# Shaping a minibinder against monomethylamine corrinoid protein 1

Our target was monomethylamine corrinoid protein 1 from Methanosarcina acetivorans. The site centered on a largely hydrophobic helical patch, with loops nearby.

Target sequence: ANQEIFDKLTNAIATQNVAGCAQLAQEALDAGISPLDIITKGLSPGMKIIGDKFEAAEVFLPQIMMSAKAMEAAMKVLTPELEKTKVEGEEGTGLAITFVAEGDIHDIGHRLVTTMLGANGFDILDLGTDVLNETVVEEAAKHKGEKVLLVGSALMTTSMLGQKDLMDRLREENLRDSVKCMFGGAPVSSKWIDEIGADATAENAAEAAKVALNIMK

The starting minibinder, 92 residues long: NIMEFIKRNMEEYKKISKKISDEEAKELLKDMLPYFLGMMKRYMKENGRSESRIKKLEKIFKELYDKVVDAPPEDIDKIDFEKYFEKFEKLL

The two are predicted to dock like this:
């Protein structure tokens, strides 16, 4: 029943059809499909397709950035509807501090994860790209005593090693127990997460939001 | 090679810009350029370039970025990107 519209949304994302994606998102809402299902079953699979192609050098920055813009256009349609249906979570969900390490090229994943976290009730502090570990530690310190989730992503192995440095710095500053730490990206594995003593990883932005909600309980 | 990555992505930008409005193409370019800056700064730090050399690159980048921001969407293709890319290459 709804799979046809999910497939159209997936294709609109994967083929950079910005206006069509927003229109399809509205059509899905008009058909009674929940905003969360539209995201997780239609939009997110499209972003996975284009991300896999980017990693395989089959597409490049313009294509993946335009797919992200299609996602953003659909989210503009969906976010108001999410706010109507979500349980008020501002006290219980927490603050997500999202960032991309200095020089890392995985900005598209960062923007998607940030969007999905906000859609799932997190307060967002988006530090953006080119973020030094020192900056992340400073922000974590400012929010000591709050429910805080640090969300970082890496594409390159050298950026992944920066995740270990961040965890070491948090321990040195006695902030490790003050935050939950979630890292994603192509080189990041559950084994790596265990090795550095972080809390979680996820394979895509939709999964990231679900995992984040779980570890923040 | 960073400069080859930049050149390849500019070629792909030109292809997609023909399929979208001039306004959309300008916004896409505004998103792409900071990505290149991030890559260049990381390379320079990893290879021991001085802070002042990195700041020189940032200044040249700002000049290019401001030109893109200030240009009418239809005039983006008139910007001499190769001039700036040559300056980046000398500093890297």
């Amino acid at each position: 029943a709804n799979q046809e519209i999910f497939d159209k949304l997936t294709n609109a994302i994967a083929t950079q059809n910005v206006a069509g994606c927003a229109q399809l998102a509205q059509e899905a809402l008009d058909a009674g499909i929940s905003p969360l299902d539209i995201i997780t079953k239609g939009l997110s699979p499209g972003m996975k397709i284009i991300g896999d192609k980017f990693e395989a050098a089959e597409v490049f920055l313009p294509q993946i950035m335009m797919s992200a813009k299609a996602m953003e256009a659909a989210m503009k349609v969906l976010t108001p509807e999410l706010e109507k249906t979500k349980v008020e979570g501002e006290e219980g969900t927490g603050l997500a501090i999202t960032f991309v390490a200095e020089g890392d090229i995985h900005d598209i994943g960062h923007r998607l994860v940030t969007t999905m976290l906000g859609a799932n009730g997190f307060d967002i502090l988006d530090l953006g790209t080119d973020v030094l570990n020192e900056t992340v530690v400073e922000e974590a310190a400012k929010h000591k005593g709050e429910k805080v989730l640090l969300v970082g992503s890496a594409l390159m192995t050298t950026s992944m090693l920066g995740q270990k440095d961040l965890m070491d710095r948090l321990r040195e500053e006695n902030l490790r127990d003050s935050v939950k730490c979630m890292f994603g990206g192509a080189p990041v594995s559950s084994k790596w997460i265990d090795e550095i003593g972080a809390d979680a990883t996820a394979e895509n932005a939709a999964e990231a939001a679900k995992v984040a909600l779980n570890i923040m309980k | 090679n960073i400069m080859e990555f930049i050149k390849r992505n500019m070629e792909e930008y030109k292809k997609i810009s023909k399929k979208i409005s001039d306004e959309e193409a300008k916004e896409l370019l505004k998103d792409m350029l900071p990505y290149f800056l991030g890559m260049m700064k990381r390379y320079m730090k990893e290879n021991g370039r001085s802070e002042s050399r990195i700041k020189k690159l940032e200044k040249i980048f700002k000049e290019l970025y401001d030109k893109v921001v200030d240009a009418p969407p239809e005039d983006i293709d008139k910007i001499d990107f190769e001039k700036y890319f040559e300056k980046f290459e000398k500093l890297l």

Every complex here was a computed model, and every outcome a prediction drawn from it, with nothing measured. Each candidate was made from the best design so far, which I'll call the template. Edits always refer to the binder.

## The helical patch and its edges

The first candidate combined I16W in helix 1 with L28D, G38D and R42H in helix 2. Ile16 and Leu28 had shared the target's Pro62 and Met66, while Gly38 and Arg42 had no steady partners. Predicted binding was weaker. The binder shifted, with Trp16 still on the patch and Asp38 reaching the target's Ala186. Asp28 paired with target Lys69 but left Pro62 and Met66. Losing that hydrophobic cover may have hurt, though no edit was tested alone.

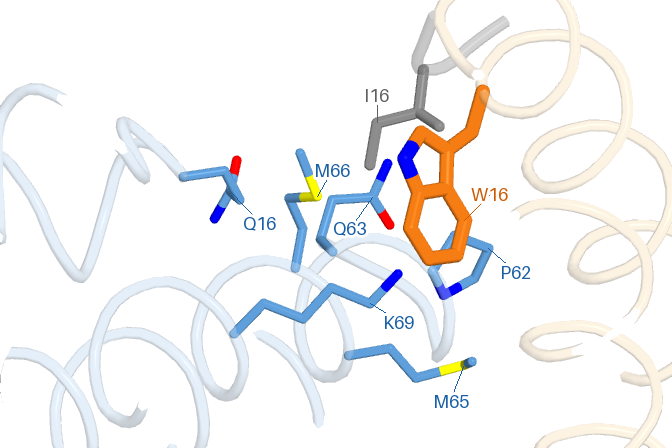
I16W near target Pro62, Met65 and Met66, with the old side chain gray, the new one orange and target residues blue. Each close-up shows one of several predicted models, with close polar atoms joined by dashes; only those that persist from model to model count as bonds in the text.

Next came R8V and G38I. Arg8 had rested on the target's Phe60, and Gly38 had been unengaged. This left predicted binding about the same, so the template stayed. In a shifted pose, Val8 still met Phe60 and Ile38 found target Gly103 and Ile105. The binder's Leu28 slipped off target Met65, perhaps offsetting the gain.

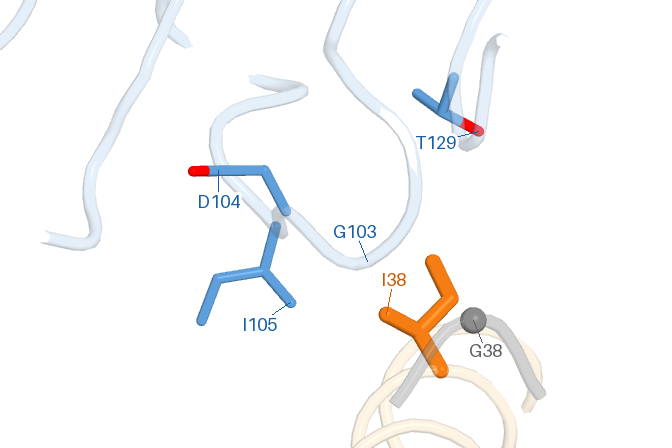
G38I beside target Gly103, Asp104 and Ile105.

What about D31E with Y35F? Asp31 had touched target Met65 and formed a salt bridge with Lys69, while Tyr35 lay against target Leu61. Predicted binding hardly moved, and neither edit was kept. The binder repositioned, Glu31 leaving Met65 and bridging the target's Lys69 and Arg111, and Phe35 adding Ile108. Preserving an acid and an aromatic ring probably made the pair tolerable.

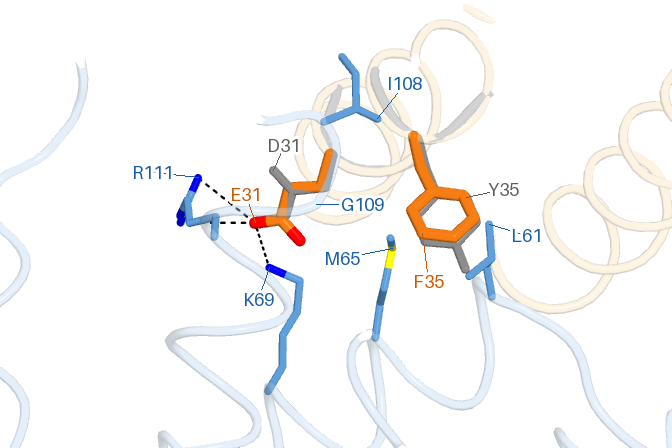
Y35F and D31E near target Leu61, Lys69, Ile108 and Arg111, with the old binder laid onto the new pose.

The fourth candidate carried Y13M and M32V. Tyr13 had only grazed the target's Pro62, whereas Met32 sat against Pro62 and Met65. The result was weaker predicted binding. Yet Met13 settled onto Pro62 and Val32 added target Leu61, although the binder's Ile20 left target Met66. The contacts offered no clear explanation; a short, branched valine may have fitted less well than methionine.

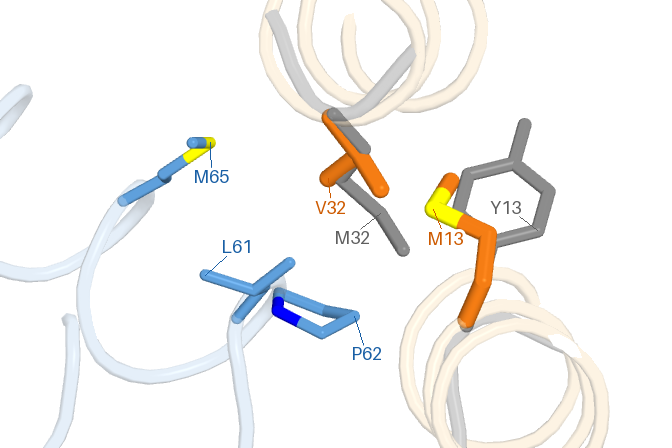
M32V and Y13M near target Leu61, Pro62 and Met65, with the old binder superimposed on the new pose.

N9Q and I16Y followed, both in helix 1. Asn9 had contacted target Phe60 and Leu61, hydrogen bonding to the latter's backbone, and Ile16 had covered Pro62, Gln63 and Met66. Predicted binding was slightly stronger, and this became the template. Gln9 preserved the backbone bond, while Tyr16 exchanged target Gln63 for Gln16. The ring's longer reach may have helped, but the edits came together.

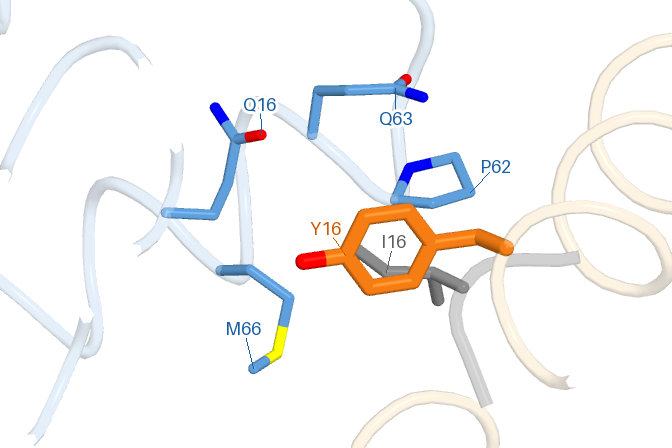
I16Y among target Gln16, Pro62, Gln63 and Met66.

Then came R8V with Q9F. Both old residues had leaned on target Phe60, and Gln9 held the bond to Leu61. Predicted binding was far weaker, and the edits were dropped. The binder could not be placed reliably, leaving no new contacts to read. Since R8V had been tolerated in another pairing, suspicion fell on Phe9, whose bulky side chain could not hydrogen bond to the backbone.

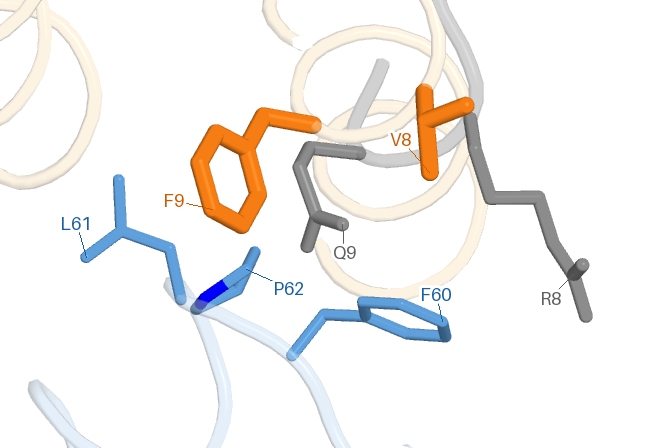
Q9F and R8V with target Phe60, Leu61 and Pro62.

## The target's loops and the Leu61 backbone

The seventh candidate made L29I and G38K, at helix 2 positions with no lasting hold on the target. Predicted binding was essentially unchanged, and the template stood. Ile29 stayed uninvolved, while the binder shifted and Lys38 met target Asp130. Binder Lys45 paired with target Glu102, but binder Met32 left target Met65, so peripheral gains may have balanced a central loss.

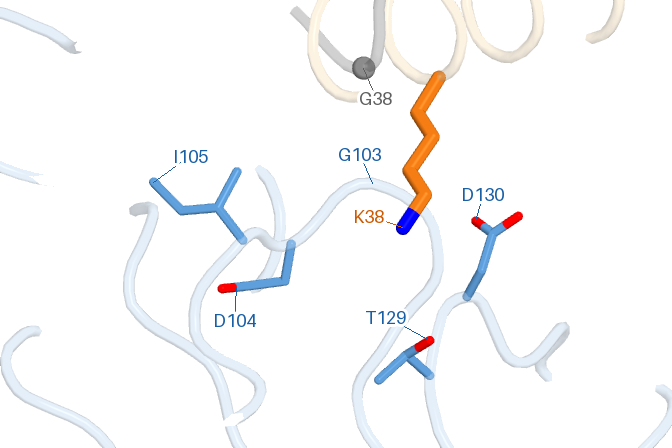
G38K near target Ile105, Thr129 and Asp130.

I2P, P34T, K62M and D66N arrived together. Pro34 had brushed the target's Ile105, and the others had no regular contact. With slightly stronger predicted binding, all four entered the template. Thr34 nestled against target Ile105 and Leu155, and Met62, in helix 3, reached Met156. Pro2 and Asn66 remained unengaged. Hydrophobic contact with the loops, or removing a proline from helix 2, could have accounted for the gain.

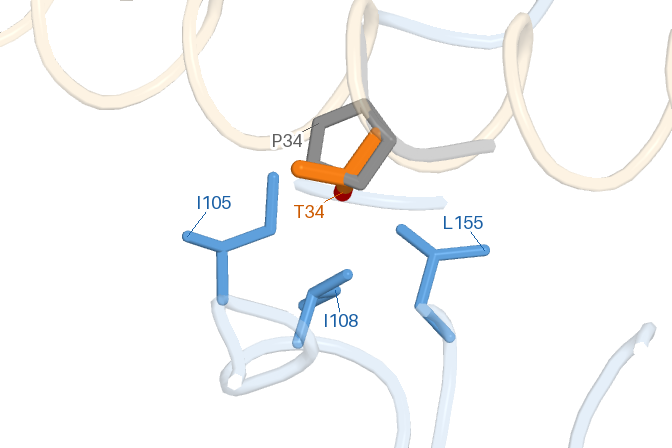
P34T near target Ile105, Ile108 and Leu155, with the old binder overlaid on the new pose.

The ninth candidate paired the reversal Q9N with K45I. Gln9 had bonded to the target backbone at Leu61, and Lys45 at Pro187. Predicted binding came out stronger, making this the template. Asn9 kept the Leu61 bond, whereas Ile45 merely skimmed target Ala186 and Pro187, and binder Thr34 left target Leu155. These contacts did not explain the gain, though the shorter amide might have held its bond with less flexibility to lose.

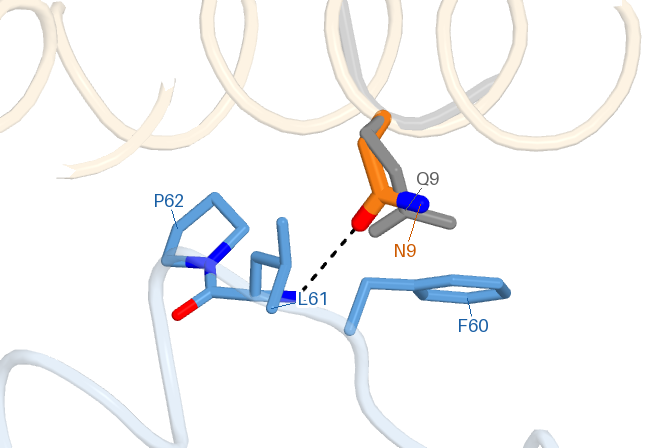
Q9N beside target Phe60, Leu61 and Pro62.

Now consider R8L with K41F. Arg8 had lain on target Phe60, and Lys41, in helix 2, had hydrogen bonded to target Thr157 and the Leu155 backbone. Predicted binding weakened. Leu8 retained Phe60, and Phe41 spread over Leu155, Met156 and Thr157 without those bonds. The binder's Glu58 also lost its bonds to Thr157, suggesting that extra packing was a poor exchange for this polar network.

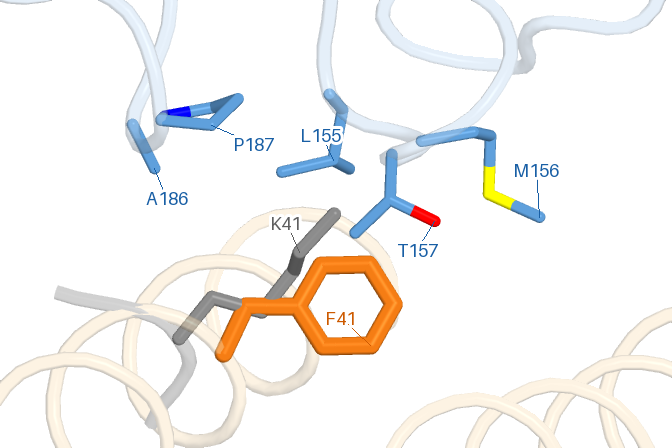
K41F beside target Leu155, Met156 and Thr157.

Another candidate combined T34I and K41V. Thr34 had touched target Ile105, with Lys41 bonded to the loop as before. Here predicted binding was weaker than the template's. Ile34 added target Leu155, but Val41 scarcely reached the loop, and binder Asp31 lost its salt bridge to target Arg111. Neither replacement for Lys41 could make its hydrogen bonds, a plausible shared cause, although each came with another edit.

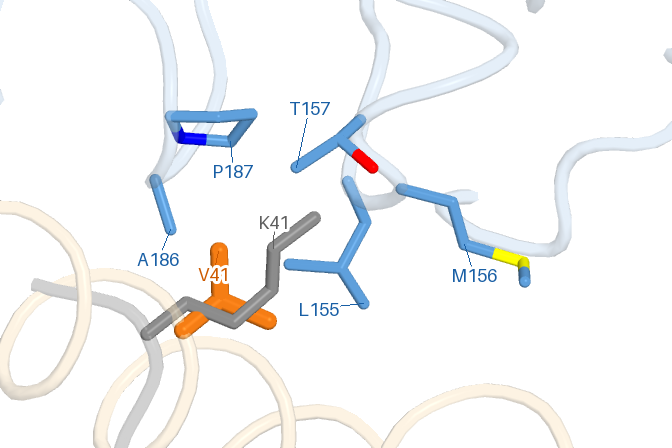
K41V near target Leu155, Thr157 and Pro187.

The twelfth candidate brought L29I, G38K, E51T and D77S. Gly38 had lightly touched target Leu155 and Ala186, and the rest had no stable contacts. There was no appreciable change in predicted binding, and nothing was carried forward. Of the new residues, only Lys38 engaged the target, at Gly185. Position 38 seemed able to accommodate a long side chain without much benefit.

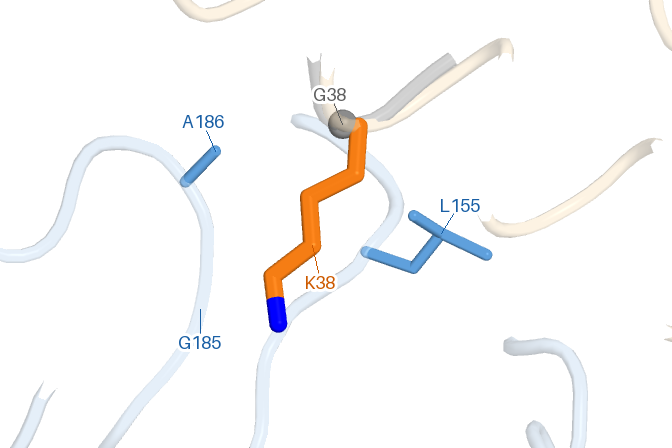
G38K with target Leu155, Gly185 and Ala186.

## Around the target's Pro62 and Arg111

E12W and D31Y replaced two acids with aromatics. Glu12 had rested on target Phe60 and Pro62, while Asp31 touched Met65 and Ile108 and paired with Arg111. Predicted binding became far weaker. Trp12 added target Gln63, and Tyr31 hydrogen bonded to Asp107 and Arg111, but the salt bridge was gone. The binder's Tyr16 and Leu28 also left target Met66, so both lost charge and crowding may have contributed.

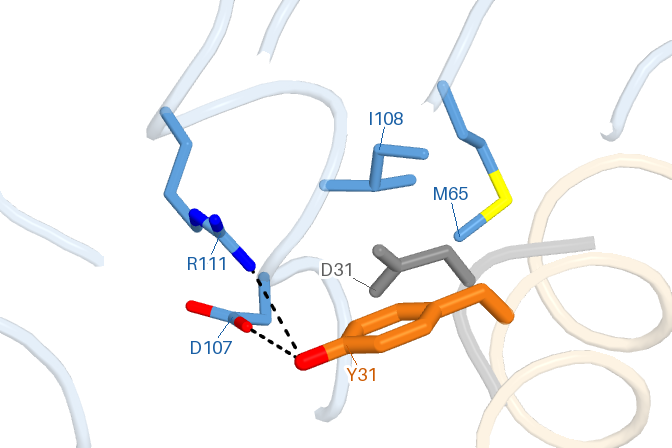
D31Y among target Met65, Asp107, Ile108 and Arg111.

The next candidate carried E12V, L28I, D31S and Y35M. The acids had the partners just described, Leu28 had covered target Pro62, Met65 and Met66, and Tyr35 had met Leu61 and Met65. The outcome was far weaker predicted binding. Val12 and Met35 kept their partners, but Ile28 lost Met65 and Ser31 lost Arg111. With small serine and large tyrosine both appearing in setbacks, and glutamate tolerated earlier, the charge at position 31 looked important, though it was never isolated.

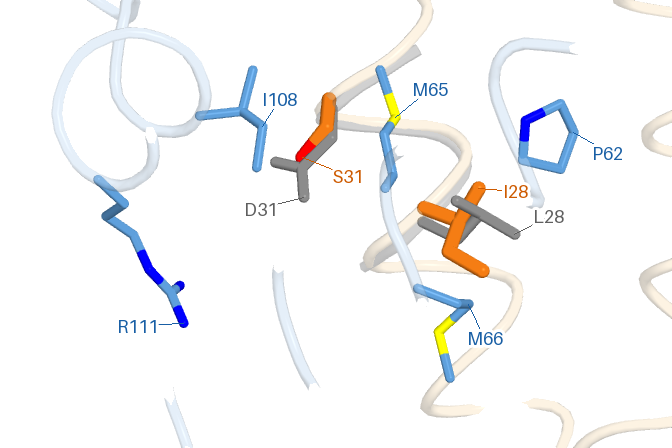
D31S and L28I near target Pro62, Met65, Met66 and Arg111.

E12Q was then paired with I45Y. Glu12 had sat on target Phe60 and Pro62, and Ile45 had just reached Ala186 and Pro187. Predicted binding held about level, and the template was retained. Gln12 kept the same partners, while Tyr45 lay on Pro187 and bonded to target Thr157. This suggested that position 12 did not need its charge.

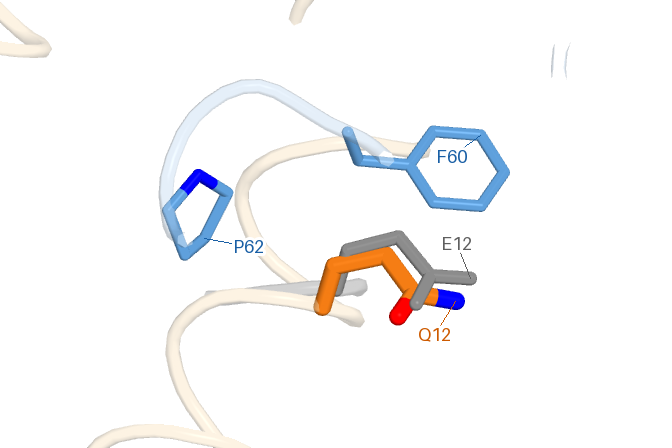
E12Q beside target Phe60 and Pro62.

## The interface as a whole

The best design was the ninth candidate, carrying I2P, I16Y, P34T, K45I, K62M and D66N. Its interface was confidently modelled, and its predicted binding was far stronger than the starting design's.

Final sequence: NPMEFIKRNMEEYKKYSKKISDEEAKELLKDMLTYFLGMMKRYMIENGRSESRIKKLEKIFMELYNKVVDAPPEDIDKIDFEKYFEKFEKLL

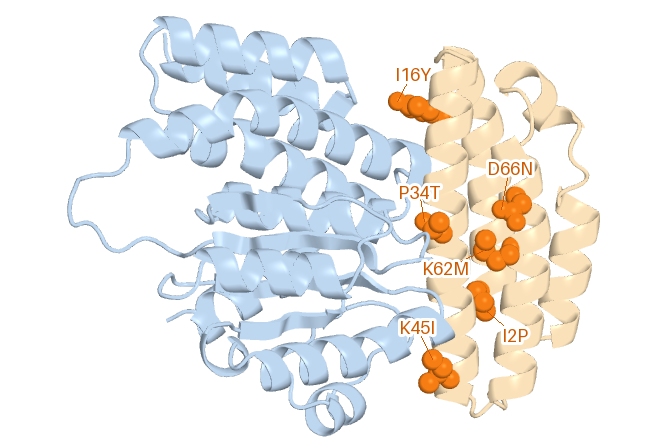
The final complex, with the target pale blue, the binder pale orange and side chains that differ from the start as orange spheres.

So what did this target want? The predictions favored hydrophobic and aromatic cover over its Leu61, Pro62, Met65 and Met66, supplied by binder Phe5, Tyr16, Leu28, Met32, Tyr35 and Phe36. The binder's Thr34, Leu37, Phe61, Met62 and Tyr65 extended that cover to the target loops at Ile105, Leu155 and Met156.

They also favored well-placed polar groups on the binder: an amide at position 9 for the target's Leu61 backbone, an acid at 31 for its Arg111, and Lys41 and Glu58 for its loop around Thr157. Extra contacts from position 38 brought no evident reward. With the caution that edits always came in groups, the predictions argued against charging position 28, shortening Met32, or trading the polar groups at 9, 31 and 41 for side chains unable to make the same bonds.